# Mutating a nanobody against an AraC-type arabinose-binding domain

The target was a bacterial AraC-type arabinose-binding/dimerisation domain-containing protein.

Target sequence: MLVELGKYKNLSEKDISEILMKEGFKRVYVWEDYPGSYYPEHSHEFYSAHIVLEGEIKIKTSEGEFVFRKGDRFDVEKGEIHSAKIGPKGCRYIVGEK

Starting nanobody, numbered sequentially rather than by an antibody scheme: QVQLVETGGGLVQPGGSLKLSCAASGSLSDFLQVGWYRQAPGKQRELVATMNNVGVIYSEDSVKGRFTISRDNAKNTVYLQMNSLKPEDTAVYYCNAFRRRAPNGEYWGQGTQVTVSS

Computed backbone of the complex, before any changes:
Amino acid sequence: MLVELGKYKNLSEKDISEILMKEGFKRVYVWEDYPGSYYPEHSHEFYSAHIVLEGEIKIKTSEGEFVFRKGDRFDVEKGEIHSAKIGPKGCRYIVGEK
Amino acid sequence: QVQLVETGGGLVQPGGSLKLSCAASGSLSDFLQVGWYRQAPGKQRELVATMNNVGVIYSEDSVKGRFTISRDNAKNTVYLQMNSLKPEDTAVYYCNAFRRRAPNGEYWGQGTQVTVSS
Repeated sequence: MLVELGKYKNLSEKDISEILMKEGFKRVYVWEDYPGSYYPEHSHEFYSAHIVLEGEIKIKTSEGEFVFRKGDRFDVEKGEIHSAKIGPKGCRYIVGEK
Repeated sequence: QVQLVETGGGLVQPGGSLKLSCAASGSLSDFLQVGWYRQAPGKQRELVATMNNVGVIYSEDSVKGRFTISRDNAKNTVYLQMNSLKPEDTAVYYCNAFRRRAPNGEYWGQGTQVTVSS
């Protein structure tokens, strides 16, 4: 799992969307999850990038547990098993899928 | 179920223009992203242009400055304005949209033929 902390804190959602498009992500959009939502262990058949705009999301992988907040990025590799827990104020983030 | 229907394709001379339309059978404002793809004979389908739910437009390098994606939410229609057309733009053009995170919720039209030839 690729992790970049704080790198996007001062960028607009339009700026971040353009960055992901230039990186070759073909599906780039804003998503928002409800407070306390839980996603059990799963994987995807695609590579995905996530940049947190507001709130918190906790990601658990074989490498450990990580909490991401505004400006943080995490990428999930194709086939990477993970679970997610949305923070008490929800989480709004940009998603890139390829 | 959402249906996407493309119109506006045809035969045009090099340097000419066409405007494609994609009518959606549901509210366009509910989509996370709308876009256009194309497929030339013997080639894989390729992305042409997209517009996401925060208004960011992406265009493939080969069409930048010539093709413009737009939308009219009141008409539930996505457009592709194609200017300065070249023979290499000859392809079937497909409207694409999705409402949900991958892999679900993606919709495709049947396509409209664009032919650029003398």

Every structure and outcome here was computed by a prediction model, and none was measured in an assay.

1. P103Y was a predicted loss for binding. Pro103, in the nanobody's CDR3 loop, had only grazed the target's Phe46, and the tyrosine found no lasting contact at all. Proline restricts the shapes a backbone can take, so it may have mattered more for holding the loop than for touching the target. The starting design remained the parent, the best design so far and the base for the next mutation.

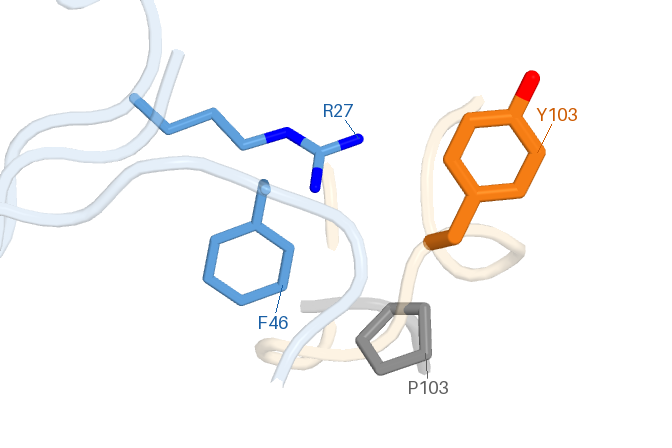
P103Y near the target's Arg27 and Phe46, with the old side chain in gray, the new one in orange and target residues in blue. In every panel, a dashed line is a polar contact in that particular model; the description keeps to bonds found in a majority of the models.

2. Carrying T50G, the modelled complex appeared much less stable than the parent's. Thr50, in CDR2, lay just within reach of the target's Met21, and glycine made no steady contact. So faint a touch hardly explains so large a drop. Swapping a branched side chain for flexible glycine may have loosened the support under CDR2.

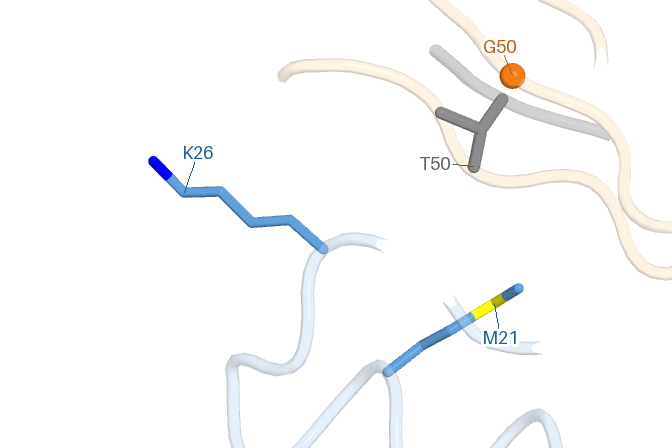
T50G, shown with Met21 and Lys26 of the target.

3. When R101L was introduced, predicted binding weakened. Arg101 in CDR3 had been doing double duty, lying against the target's Tyr29 and Trp31 while hydrogen bonding to its His50 and Tyr93. Leucine held on to none of these. It is shorter and has no polar tip, which suggests that being hydrophobic could not make up for arginine's reach and bonding ability.

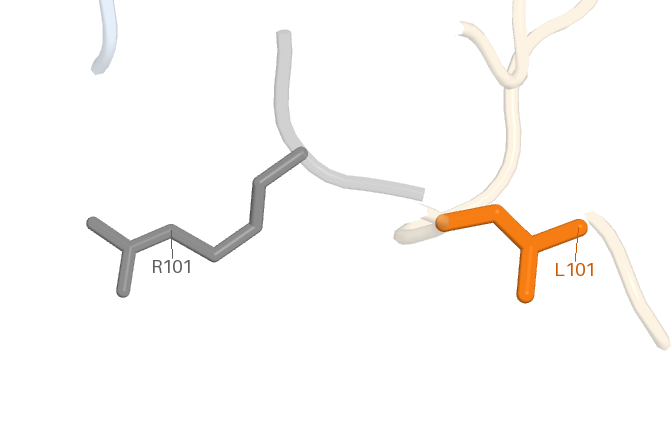
R101L, with the old binder laid onto the new pose and no target residue close enough to be drawn.

4. Let's talk about N53V. It badly hurt predicted binding. Asn53, in CDR2, had formed a hydrogen bond to the backbone of the target's Val30, which sits in a strand. With valine there, the model could not place the nanobody with confidence, so there were no new contacts to read. Valine's side chain cannot hydrogen bond, and losing that link is a plausible cause.

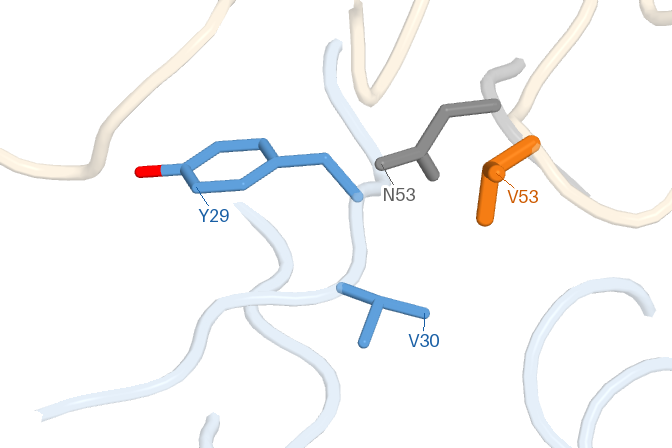
N53V beside the target's Tyr29 and Val30.

5. N52S was a large loss for predicted binding. Asn52 in CDR2 had hydrogen bonded to Ser17 on the target's helix. The serine rested against the target's Tyr29 instead, and the nanobody's Val56 also lost its contact with the target's Lys14. Serine is polar too, but shorter, and it probably could not bridge the same gap and keep CDR2 seated on the helix.

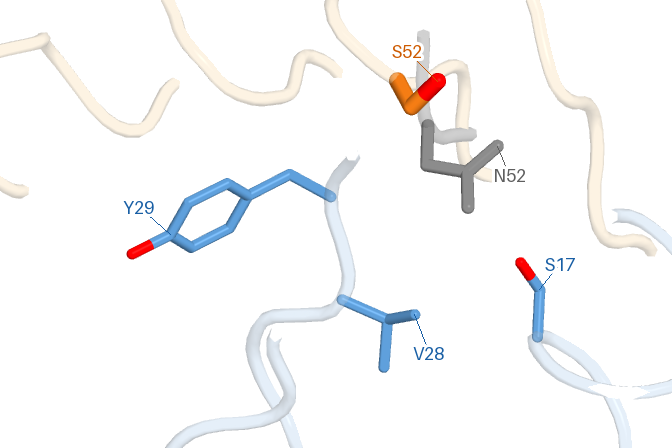
N52S with target residues Ser17, Val28 and Tyr29.

6. With L32Y, the modelled complex looked far less stable than the parent's. Leu32 in CDR1 had nestled against the target's Tyr29 and Trp31, and tyrosine touched the same pair, so the contacts alone do not explain the result. One possibility is that a broad, rigid ring with a polar hydroxyl fitted this aromatic surface less well than leucine did.

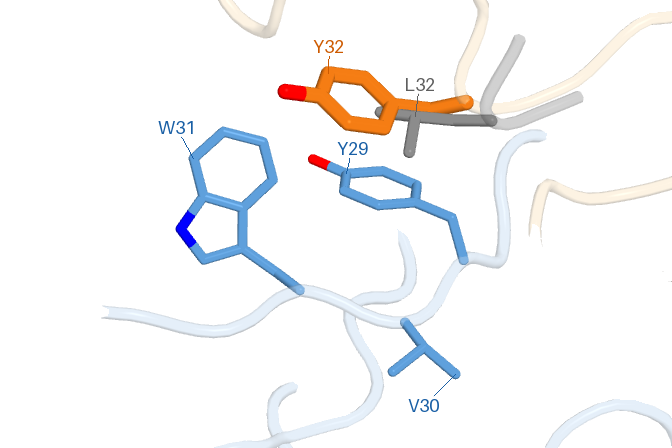
L32Y next to Tyr29, Val30 and Trp31 of the target.

7. Once N53F was introduced, predicted binding fell sharply. Asparagine's hydrogen bond to the backbone of the target's Val30 was again at stake, and again no trustworthy pose emerged. Phenylalanine offers much more hydrophobic surface than valine but fared poorly too, suggesting that extra surface was no substitute for a well-placed amide.

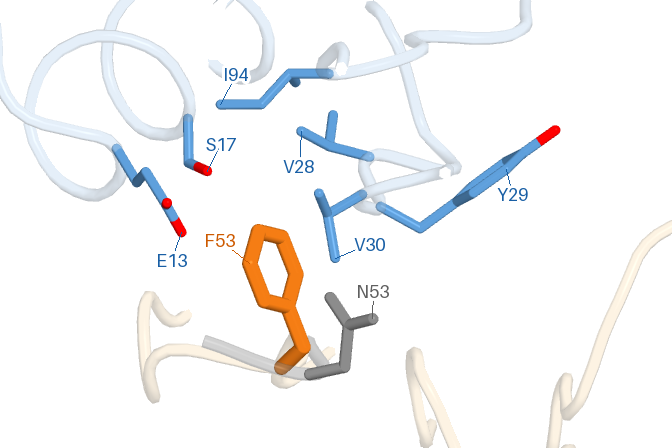
N53F among the target's Glu13, Ser17, Val28, Tyr29, Val30 and Ile94.

8. Next came Q33Y. It did serious harm to predicted binding. Gln33 in CDR1 had hydrogen bonded to the backbone of the target's Lys26 and Val28. Tyrosine gave up those bonds, and instead leaned on the target's Arg27 and hydrogen bonded to it. That looks like a reasonable trade, but the ring may have been too bulky to let the surrounding residues settle against the target.

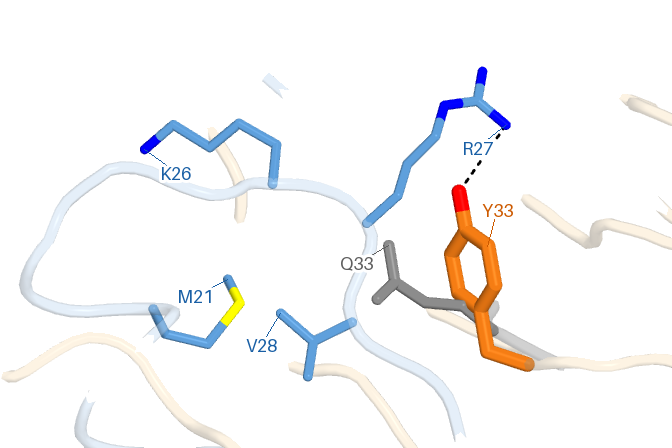
Q33Y with Met21, Lys26, Arg27 and Val28 on the target.

9. F98K was a major predicted loss for binding. Phe98 in CDR3 had packed against the target's Arg27 and Tyr29, and the lysine mutant could not be positioned reliably. An aromatic face suits both an arginine and another ring. Lysine removed that face and would have brought a positive charge toward Arg27, and either change could have contributed.

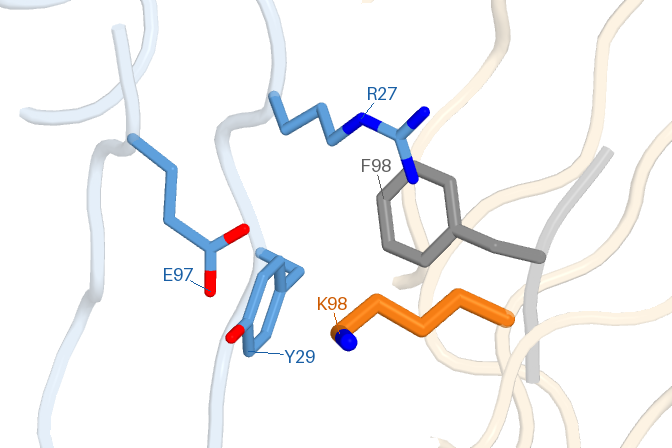
F98K alongside the target's Arg27, Tyr29 and Glu97.

10. Carrying N53E, the complex appeared much less stable in the model than the parent's. Where Asn53 had bonded to the backbone of the target's Val30, glutamate left the binding pose uncertain. Polarity alone was apparently not enough. Glutamate is longer than asparagine and negatively charged, and it can normally only accept hydrogen bonds, whereas an amide can also donate them.

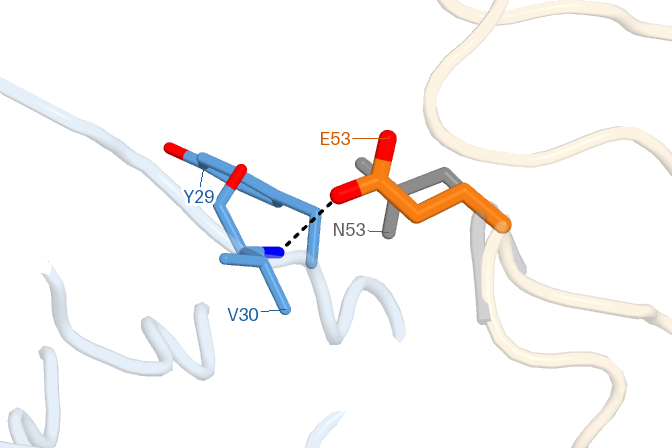
N53E close to target residues Tyr29 and Val30.

11. With Q33V introduced, predicted binding improved. Valine gave up the glutamine's hydrogen bonds to the target's backbone at Lys26 and Val28, and packed against its Tyr29. New contacts also appeared in CDR2, where Asn52 and Val56 reached the target's Met21 and Val54 reached its Glu13. A compact side chain at position 33 may have let the nanobody sit closer to the helix, which would also fit the poor showing of tyrosine. This mutant became the parent.

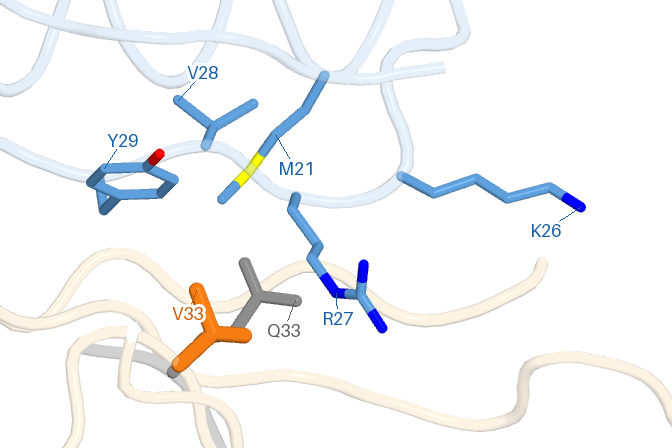
Q33V with the target's Met21, Lys26, Arg27, Val28 and Tyr29.

12. Now for N53H. It hurt predicted binding severely. Histidine can both donate and accept hydrogen bonds, so it might have inherited Asn53's link to the backbone of the target's Val30, yet the model found no convincing placement. Taken with valine, phenylalanine and glutamate, this suggested that the position depended on asparagine's particular size and geometry.

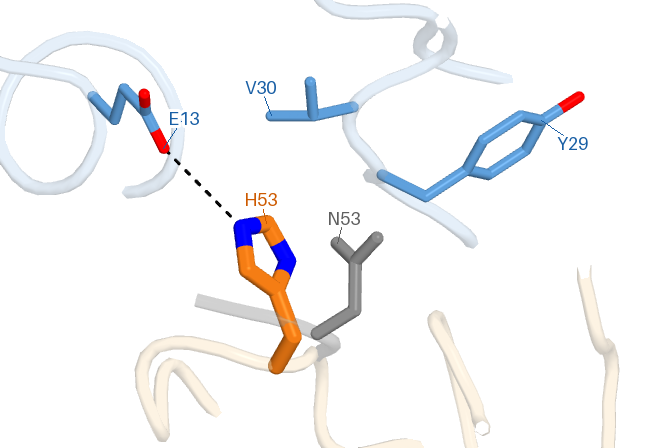
N53H near Glu13, Tyr29 and Val30 of the target.

13. V54I was a predicted gain for binding. Val54 in CDR2 lay against the target's Glu13 and Val30, where helix and strand come together, and isoleucine kept both partners. The nanobody's Val33 also picked up a contact with the target's Arg27. Isoleucine retains valine's branched, nonpolar character with one more carbon, which probably filled the space a little better. Q33V/V54I became the parent.

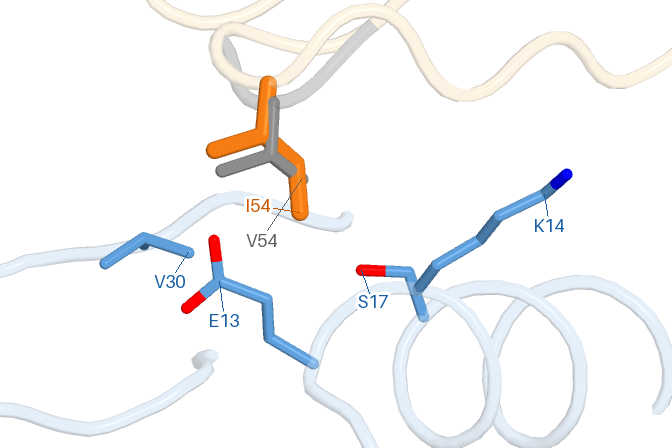
V54I with target residues Glu13, Lys14, Ser17 and Val30.

14. With V33I, the modelled complex appeared far less stable than the parent's. Isoleucine touched the target's Arg27 and Tyr29 just as valine had. The damage showed up in CDR2, where Asn52 lost both its hydrogen bond to the target's Ser17 and its contact with Met21. The same added carbon that helped at position 54 seems to have acted as a wedge here, supporting the idea that position 33 had little room to spare.

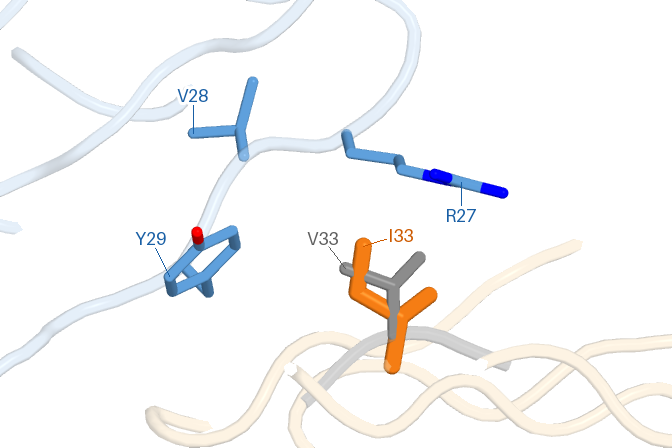
V33I beside the target's Arg27, Val28 and Tyr29.

15. When I54R was introduced, predicted binding weakened greatly. Ile54 had packed against the target's Glu13 and Val30, and although arginine could in principle pair with that glutamate, no dependable pose was found. Since valine and isoleucine both worked here, the site likely favored a compact hydrophobic group over a long, charged one. The target's nearby Lys14 may also have discouraged a positive charge.

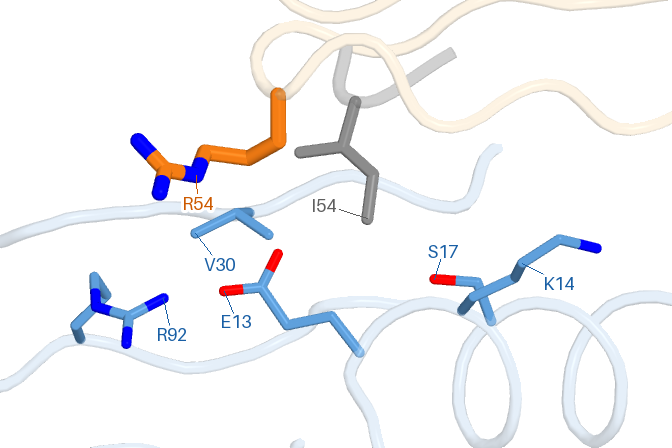
I54R among Glu13, Lys14, Ser17, Val30 and Arg92 of the target.

16. Let's turn to L32F. It hurt predicted binding. Phenylalanine met the target's Tyr29 and Trp31, just as leucine did, so once more the contacts gave no clear reason. Both aromatic replacements had now lost to leucine, which pointed to ring shape or bulk as a problem. The milder drop could reflect the absence of tyrosine's hydroxyl, but the two mutants had different parents.

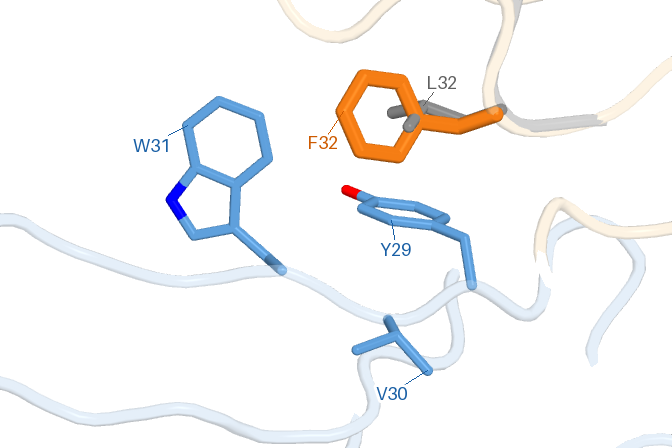
L32F with the target's Tyr29, Val30 and Trp31.

17. N104R was a gain for predicted binding. Asn104 in CDR3 had no persistent contact with the target, whereas arginine formed a salt bridge with the target's Glu97 and lay against its Phe46. The nanobody's Arg100 also gained a hydrogen bond to the target's Tyr29. The new positive charge sat close to the target's Arg27, but the added contacts apparently outweighed any repulsion. Q33V/V54I/N104R became the parent.

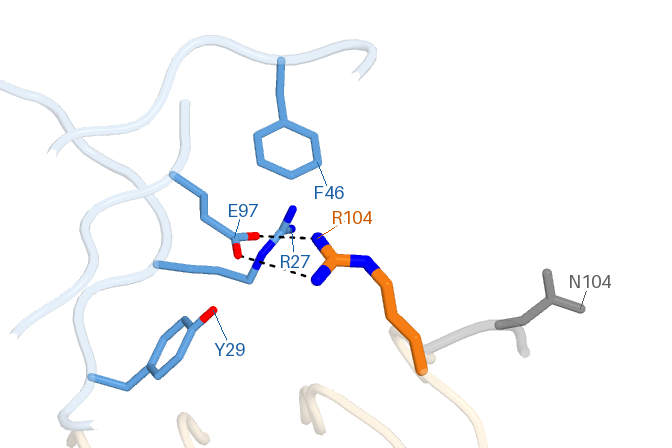
N104R with the target's Arg27, Tyr29, Phe46 and Glu97, the old binder laid onto the new pose.

18. Carrying R100I, the modelled complex looked less stable than the parent's. Arg100 in CDR3 had packed against the target's Tyr29 and Trp31 and hydrogen bonded to Tyr29. Isoleucine preserved the packing but not the bond. That suggested arginine's polar head was contributing, perhaps also through the attraction between a positive charge and aromatic rings. The parent was kept.

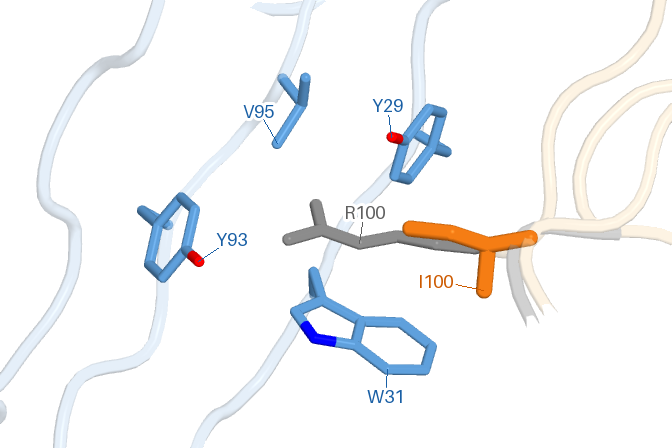
R100I near target residues Tyr29, Trp31, Tyr93 and Val95.

The best design overall was Q33V/V54I/N104R. It was predicted to bind far better than the starting nanobody, and its interface was modelled with confidence.

Final sequence: QVQLVETGGGLVQPGGSLKLSCAASGSLSDFLVVGWYRQAPGKQRELVATMNNIGVIYSEDSVKGRFTISRDNAKNTVYLQMNSLKPEDTAVYYCNAFRRRAPRGEYWGQGTQVTVSS

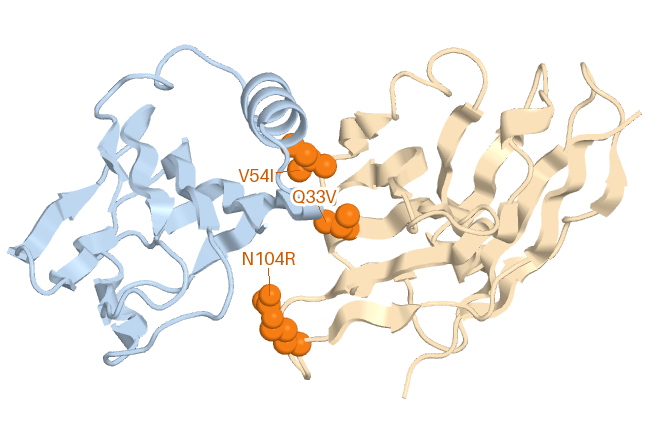
The whole final complex, with the target in pale blue, the binder in pale orange and the side chains that differ from the start as orange spheres.

So what does this target want from a binder? The predictions favor close, well-shaped packing on the strand that runs from its Arg27 to Trp31. The nanobody's Leu32 and Arg100 covered Tyr29 and Trp31, Arg101 lay against Trp31, and Val33 and Phe98 covered Arg27 and Tyr29. That argues for leucine at 32, a compact valine at 33, an aromatic ring at 98 and arginines at 100 and 101.

For the target's helix and the neighboring strand backbone, the predictions favor precisely placed amides with hydrophobic support. The nanobody's Asn52 bonded to the target's Ser17 and Val28 backbone, and its Asn53 to the Val30 backbone. Isoleucine suited position 54, against the target's Glu13 and Val30, while the nanobody's Val56 and Tyr58 covered Met21. In CDR3, complementary charges are favored, with Arg104 paired to the target's Glu97. The nanobody's Glu106 also paired with the target's Arg27, though that position was never mutated.

The predictions argue against rings at nanobody position 32, anything larger than valine at 33, a long positive side chain at 54 or 98, and aliphatic replacements for Arg100 or Arg101. They also favor leaving Asn52 and Asn53 alone, along with Thr50 and Pro103, which seemed to matter despite making so little contact with the target.